User: What surface does this minibinder cover on its target, a MafI family immunity protein from Streptomyces?

Target sequence: MTQSQDLTPGGIEPLTAELLRLCRQLDRAERPEDLANILTPIVDRSHGALHLIAQIFDVIATTCADFALQDPYANDLQDLCCDAYSELATHRDRFNGLDEQFRTFSPDVTRIPRGQRPVRPW

Starting binder: MSLRERAVNFLQELADWADEKAKEKAGSKEEKLYLHVKDQGKRFKRFVKKIPDMDVPQLARRILAQLKKYGSNPDVGKILREKGEKMLQ

The predicted pose of the binder on its target:
């Protein structure tokens, strides 16, 4: 099979840029609700980013099944990716509702002004 | 019976069936395919057993779709139609 769509779109640079933007938005959050709103599309069990990252390993594992007919080393990678999916899906479930936990805070809870907070390296 | 249990049972049955077919066809060109189907049945069974319940329906569908790629072999095609499709129902 030599004909295909672009299988390596622009290095995933747009994805990494968006993840960095999310980090900056999280650092700018002033109230727990701000964190919750940013977290919802990350932790949503059905459509969230963590679920989708876990699913990448499911897709890799099933693809390895095809390669294993030709090269049994693909079975080792299949097993690795099955384990990775299982572990990531378990963590996805652990974080279920984290956004809602931040919504339970009193609306009066807020960050201290930045000049009073400890300096963080990132 | 839960979909997880049906999928595990189907994949075990597929692996056992493929093991018997590989022994029947030992030395033939088909032997390699039957051994592969046996091995994949066992690996996919282990996979289905490990994942959370919410992931089982999509994984079961993907596993069956993957196995159907071997369905150009008539005996593999038959067990997938008779047992694999029923597992999803």
């Amino acid at each position: 099979m030599t004909q295909s769509q672009d299988l390596t779109p622009g290095g995933i640079e747009p994805l990494t840029a968006e993840l960095l933007r999310l980090c900056r938005q999280l650092d700018r959050a002033e109230r727990p609700e701000d964190l919750a709103n940013i977290l919802t599309p990350i932790v949503d069990r059905s459509h969230g980013a963590l679920h989708l990252i876990a699913q990448i390993f499911d897709v890799i594992a099933t693809t390895c099944a095809d390669f294993a007919l030709q090269d049994p080393y693909a079975n080792d990678l299949q097993d690795l990716c099955c384990d990775a999916y299982s572990e990531l899906a378990t963590h996805r479930d652990r974080f279920n509702g984290l956004d809602e936990q931040f919504r339970t805070f009193s609306p009066d809870v807020t960050r201290i002004p930045r000049g009073q907070r400890p300096v963080r390296p990132w | 019976m839960s979909l997880r249990e049906r999928a595990v049972n189907f994949l075990q049955e597929l692996a056992d069936w493929a093991d018997e077919k590989a022994k029947e066809k030992a030395g033939s060109k088909e032997e390699k395919l039957y051994l592969h189907v046996k091995d994949q049945g066992k690996r996919f069974k282990r996979f289905v057993k490990k994942i959370p319940d919410m992931d089982v329906p999509q994984l079961a569908r993907r596993i069956l779709a993957q196995l159907k790629k071997y369905g150009s072999n008539p005996d593999v095609g038959k067990i997938l139609r008779e047992k694999g499709e029923k597992m999803l129902q």

Expert: It covers a mostly helical face, running from the target's Gln55 to Arg92, with Arg45 on a nearby loop. Acidic residues are plentiful there, interspersed with alanines, Cys82 and Tyr85. The binder meets it with its second and third helices and the loop between them. Every structure and binding verdict here comes from computation, not from experiment.

User: Round 1 changes the binder's Gln40 to Lys. What happens?

Expert: It is predicted to bind far worse, so the starting design stays. Gln40, in the second helix, lies against the target's Ala65 and hydrogen bonds to Asn75 and Gln78. With Lys, no reliable bound structure emerges. A longer, charged side chain that cannot accept hydrogen bonds probably suits this polar spot poorly.

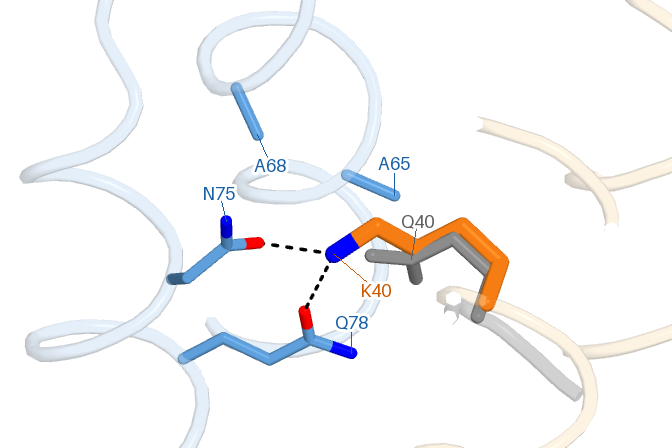
Binder Gln40 to Lys near target Ala65, Ala68, Asn75 and Gln78, with the old side chain gray, the new one orange and the target's residues blue. Only one of the repeated predictions is pictured each time, with dashes for its possible hydrogen bonds; the text follows the consensus of the predictions, so the two can differ.

User: Round 2 combines Lys50 to Glu, Met54 to Ile and Gln58 to Leu. How does that fare?

Expert: The predicted effect is strongly negative, and the set is dropped. Lys50 forms a salt bridge with the target's Asp83, Met54 rests against its Arg45 and Arg92, and Gln58 hydrogen bonds to its Gln55. The variant cannot be placed with confidence. Glu could repel Asp83 and Leu cannot hydrogen bond, but no single substitution can be blamed.

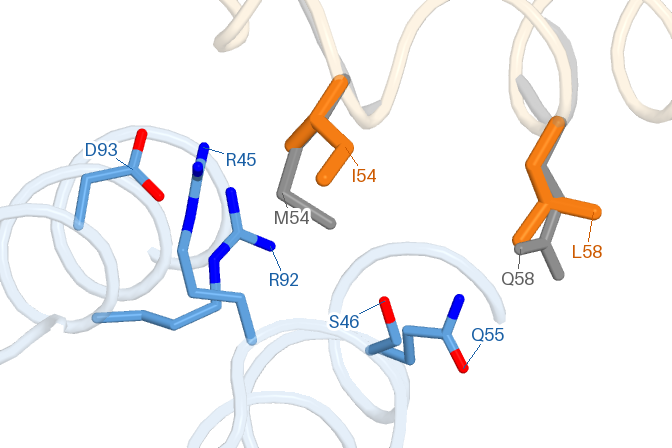
Met54 to Ile and Gln58 to Leu, overlaid on the earlier pose, near target Arg45, Gln55 and Arg92.

User: What about Phe44 to Trp in round 3?

Expert: This is predicted to bind better and becomes the best design so far. From the second helix, Phe44 only grazes the target's Thr62, Ala65 and Gln78, whereas Trp settles against Ala61, Thr62 and Cys82. The larger ring seems to fill space among these small side chains that Phe leaves open.

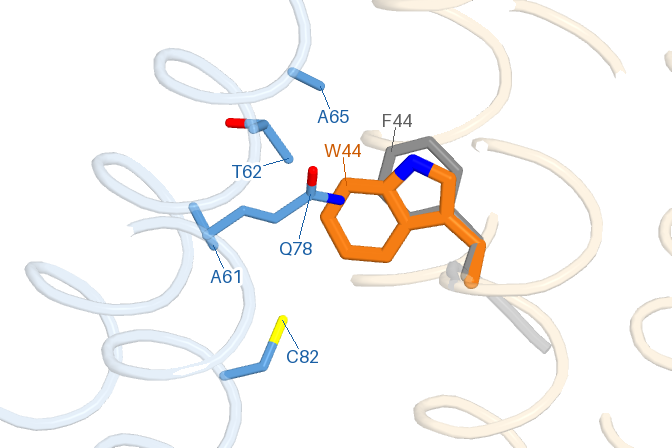
Phe44 to Trp among target Ala61, Thr62, Ala65, Gln78 and Cys82.

User: And round 4, Lys69 to Phe?

Expert: The design is predicted to bind worse, so Lys stays. This third-helix residue forms a salt bridge with the target's Asp66. Phe still touches Asp66 but offers its carboxylate no opposite charge, which likely explains the loss.

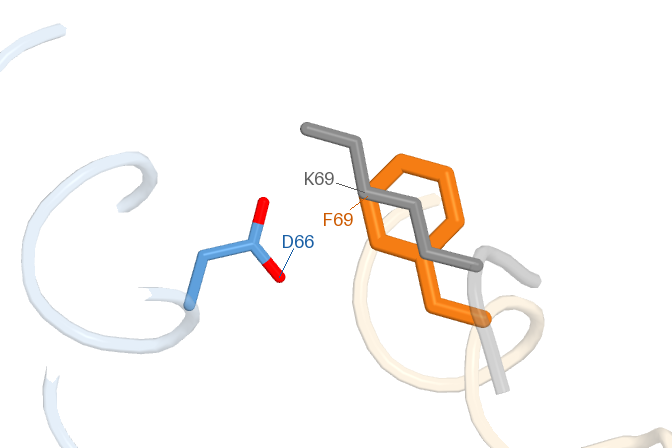
Lys69 to Phe beside target Asp66.

User: Round 5 changes the binder's Asp75 to Ala. What does that do?

Expert: Predicted binding is about the same, and the substitution is not kept. The position is in the fourth helix, where neither side chain makes lasting contact with the target.

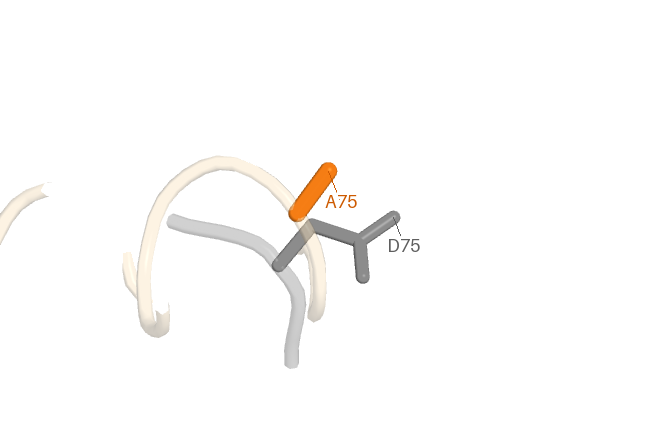
Asp75 to Ala, with no target residue close enough to draw.

User: How does Leu59 to Glu do in round 6?

Expert: The predicted effect is positive, making this the best design so far. The local contacts do not explain it: Leu59, in the third helix, brushes the target's Asp58, and Glu puts a like charge beside that residue. Elsewhere, salt bridges appear from the binder's Arg46 to the target's Asp83 and from the binder's Asp55 to the target's Arg45, while Gln40 loses its bond to the target's Asn75. A small shift in how the binder sits may be responsible.

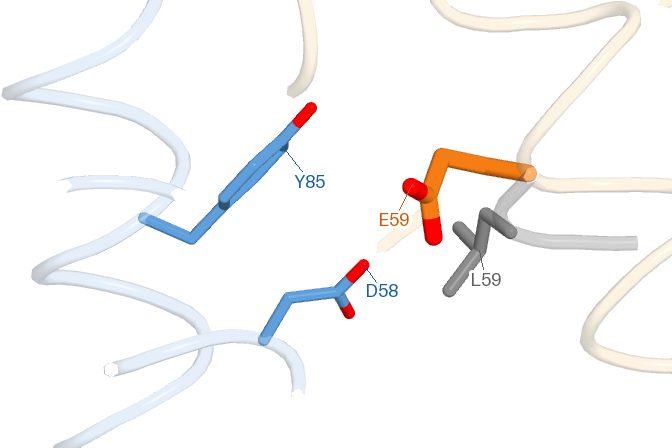
Leu59 to Glu near target Asp58 and Tyr85.

User: Round 7 brings Phe47 to Leu, Gly71 to Ala and Asp75 to Ala. What is the result?

Expert: Together they are predicted to bind better, and all three enter the best design so far. Leu47, in the second helix, lies against the target's Cys82 and Tyr85 just as Phe did, and neither alanine has a steady target contact. The binder's Gln40 regains its bond to the target's Asn75, and Lys50 and Ile51 lean on the target's Ser86, though the bridge to Arg45 goes.

Leu might fit more comfortably, and Ala generally steadies a helix better than Gly. Asp75 to Ala was neutral alone in an earlier design, but the credit cannot be assigned.

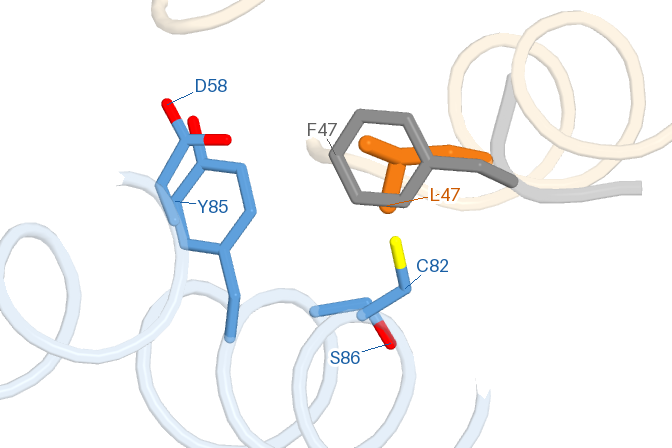
Phe47 to Leu near target Asp58, Cys82, Tyr85 and Ser86.

User: In round 8, Met54 goes to Leu. How does it compare?

Expert: The predicted effect is neutral, so Met stays. At the start of the third helix, Met54 touches the target's Arg45 and Arg92, while Leu reaches only Arg45. The binder's Asp55 regains a bridge to Arg45 but also nears the target's acidic Asp93, so gains and losses may cancel.

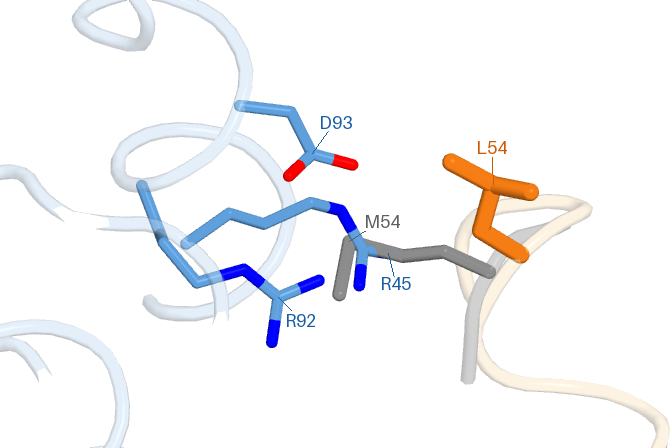
Met54 to Leu near target Arg45, Arg92 and Asp93.

User: What comes of Tyr70 to Glu in round 9?

Expert: It is predicted to bind worse and is set aside. Tyr70, in the third helix, skims the target's Ala65, Asp66 and Leu69. Glu contacts Ala65 but brings a negative charge close to Asp66, and the binder's Gln40 loses its bond to Asn75. Repulsion is a plausible cause, although round 6 shows that like charges are not always costly.

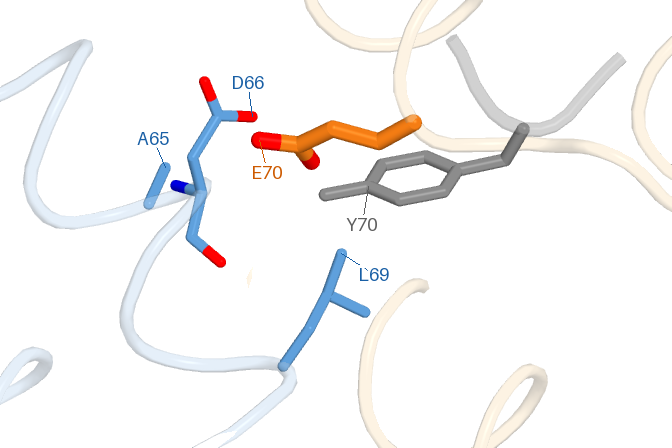
Tyr70 to Glu near target Ala65, Asp66 and Leu69.

User: And Arg46 to Lys in round 10?

Expert: There is no clear change in predicted binding, and Arg is retained. From the second helix, Arg46 bridges to the target's Asp83, while the shorter Lys finds no steady partner. That bridge looks dispensable, perhaps because the binder's Lys50 also pairs with Asp83.

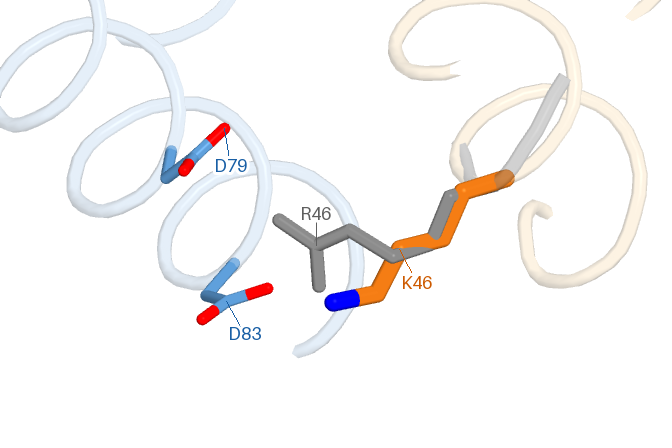
Arg46 to Lys near target Asp79 and Asp83.

User: Round 11 changes Gln40 to Ser. What is the verdict?

Expert: The predicted effect is negative, so Gln stays. Ser loses Gln's contacts with the target's Ala65, Asn75 and Gln78, and the binder's Trp44 also slips away from Ala61 and Cys82. Ser appears too short. Taken with the Lys result, this suggests the site needs both the reach and the neutral amide of Gln.

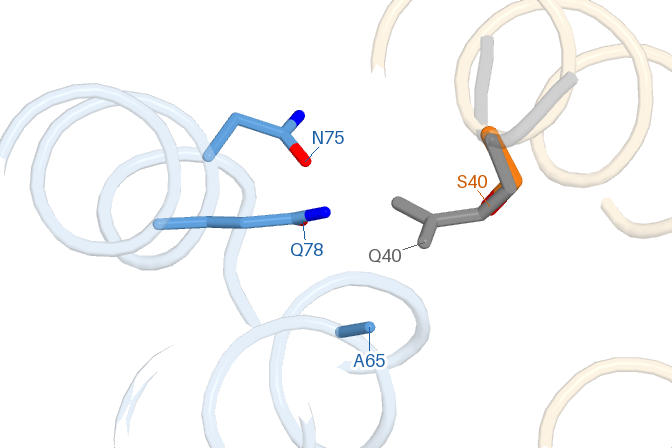
Gln40 to Ser near target Ala65, Asn75 and Gln78.

User: What does Glu59 to Ala do in round 12?

Expert: Predicted binding is essentially unchanged, and Glu is kept. Ala removes the like charge beside the target's Asp58 and only brushes Tyr85. Since Ala does about as well, the gain in round 6 may owe more to losing Leu than to adding an acid.

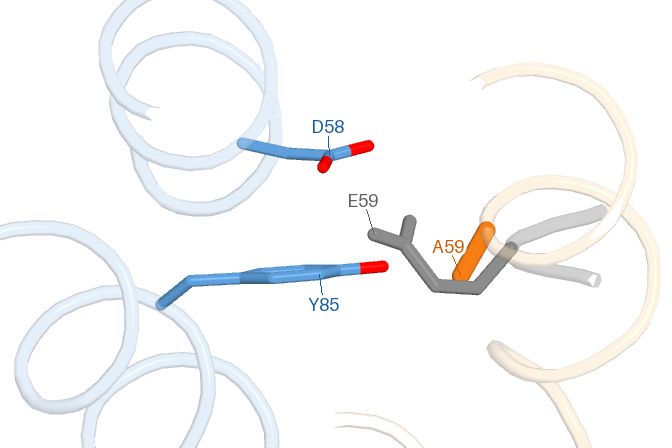
Glu59 to Ala near target Asp58 and Tyr85.

User: Round 13 has Lys32 to Thr, Arg46 to His and Asp55 to Gln. How do they fare?

Expert: The variant is predicted to bind much worse and is discarded. Lys32 hydrogen bonds to the backbone of the target's Leu69, and Arg46 pairs with its Asp83. Asp55, in the third helix, hydrogen bonds to the target's Tyr85 and bridges to Arg92. The replacements remove charge at each site, but without a dependable model of the complex their effects cannot be separated.

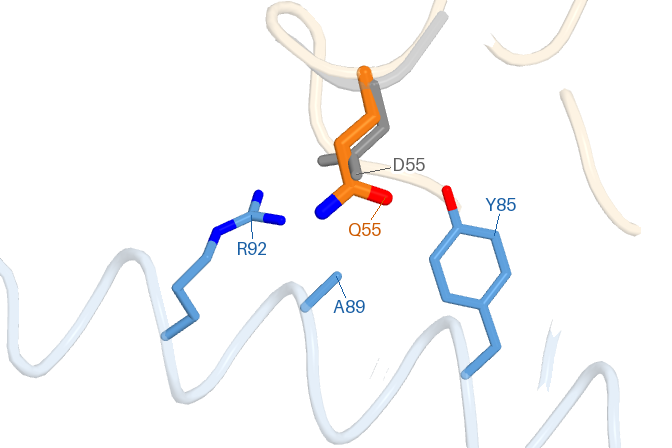
Asp55 to Gln, overlaid on the earlier pose, near target Tyr85, Ala89 and Arg92.

User: And round 14, with Lys50 to Tyr, Asp55 to Gly and Gln66 to Lys?

Expert: The predicted effect is negative and large, so none is kept, and the binder's placement is uncertain. Tyr cannot replace Lys50's salt bridge to the target's Asp83, and Gly has no side chain to offer Tyr85 or Arg92. Lys also replaces a Gln that touches the target's Thr62 and hydrogen bonds to Asp66. Any of these could contribute.

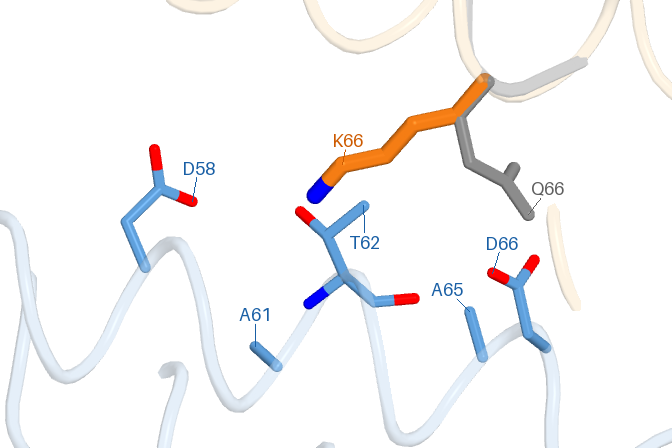
Gln66 to Lys, overlaid on the earlier pose, near target Asp58, Thr62, Ala65 and Asp66.

User: Round 15 changes Asp55 to Asn. What follows?

Expert: It is predicted to bind far worse, so Asp stays. Asn is nearly the same shape and hydrogen bonds to the target's Tyr85 and Arg92, but it cannot form the salt bridge with Arg92. This points to the negative charge itself as what matters. Losing it could also account for rounds 13 and 14.

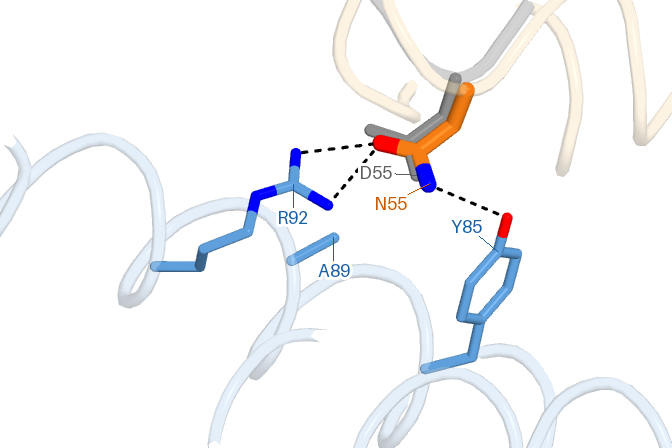
Asp55 to Asn near target Tyr85, Ala89 and Arg92.

User: What about His36 to Val, Trp44 to Leu and Asp55 to Leu in round 16?

Expert: This set is predicted to bind much worse and is dropped, with no trustworthy bound arrangement. His36 rests on the target's Ala68 and Leu69, and Trp44 on Ala61, Thr62 and Cys82. Smaller side chains might leave gaps there. But Asp55 loses its charge too, which could be enough, so the round says little about the other positions.

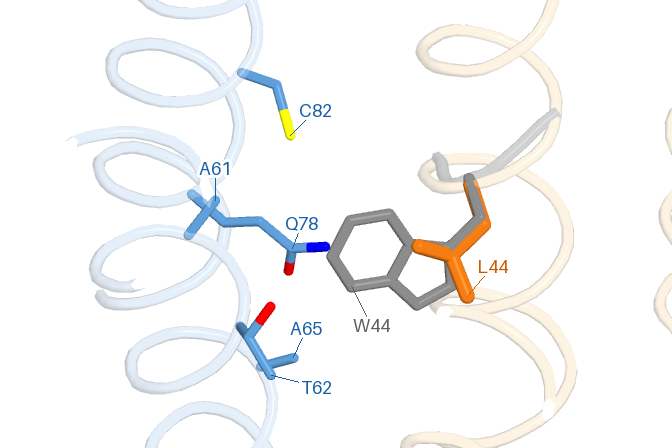
Trp44 to Leu, overlaid on the earlier pose, near target Ala61, Thr62 and Cys82.

User: Round 17 makes Lys50 to Arg, Asp55 to Ala and Glu59 to Gly. How does that go?

Expert: The predicted effect is strongly negative, leaving the best design so far unchanged. No convincing complex is modelled. Arg could in principle still pair with the target's Asp83, and Gly may loosen the third helix. Ala cannot bridge to the target's Arg92, making it the likeliest cause in light of round 15.

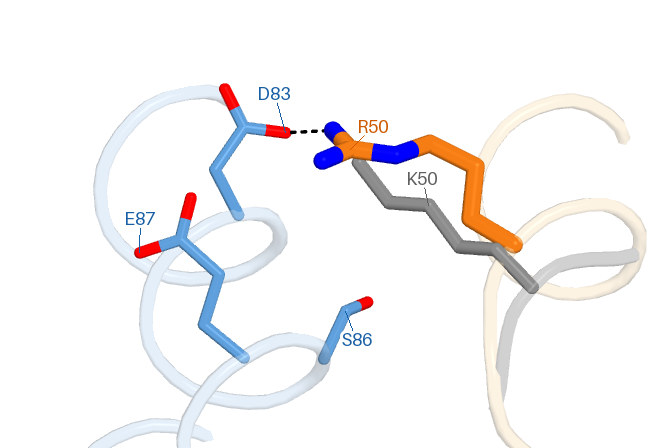
Lys50 to Arg near target Asp83, Ser86 and Glu87.

User: And Gln66 to Val in round 18?

Expert: Predicted binding stays about level, and Val is not adopted. It keeps this third-helix position in contact with the target's Thr62 but gives up the hydrogen bond to Asp66, which seems to contribute little.

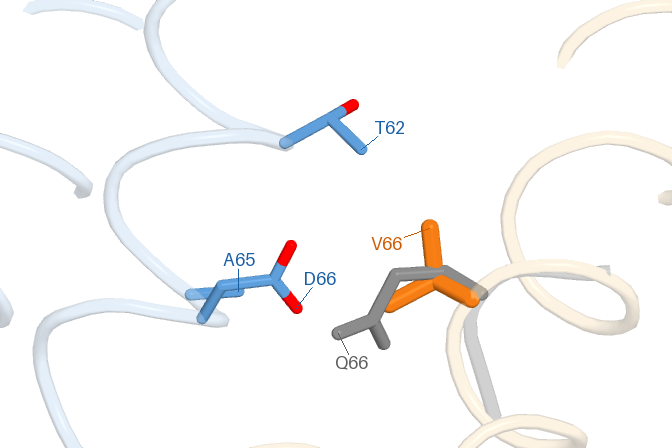
Gln66 to Val near target Thr62, Ala65 and Asp66.

User: Which design is best overall?

Expert: The one from round 7, which is predicted to bind far better than the start and has a confidently modelled interface. It carries Phe44 to Trp, Phe47 to Leu, Leu59 to Glu, Gly71 to Ala and Asp75 to Ala.

Final binder: MSLRERAVNFLQELADWADEKAKEKAGSKEEKLYLHVKDQGKRWKRLVKKIPDMDVPQEARRILAQLKKYASNPAVGKILREKGEKMLQ

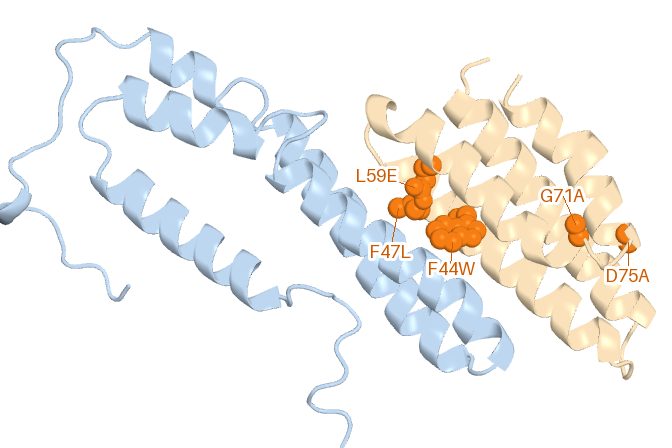
The whole final complex, with the target pale blue, the binder pale orange and side chains that differ from the start as orange spheres.

User: So what does this target want from a binder?

Expert: The predictions favor Asp at binder position 55, facing the target's Tyr85 and Arg92, and Gln at 40, reaching Asn75 and Gln78. They favor a large aromatic, Trp, at 44 against Ala61, Thr62 and Cys82, and a positive charge at 69 opposite Asp66. Leu at 47 suits Cys82 and Tyr85, and Lys at 50 pairs with Asp83, though neither position was changed alone.

Binder positions 46, 54, 59 and 66 tolerate the single substitutions made in the best design, even where a contact disappears. The predictions argue against removing the charge at 55 or 69, putting Lys or Ser at 40, returning to Leu at 59, or placing an acid at 70 beside the target's Asp66.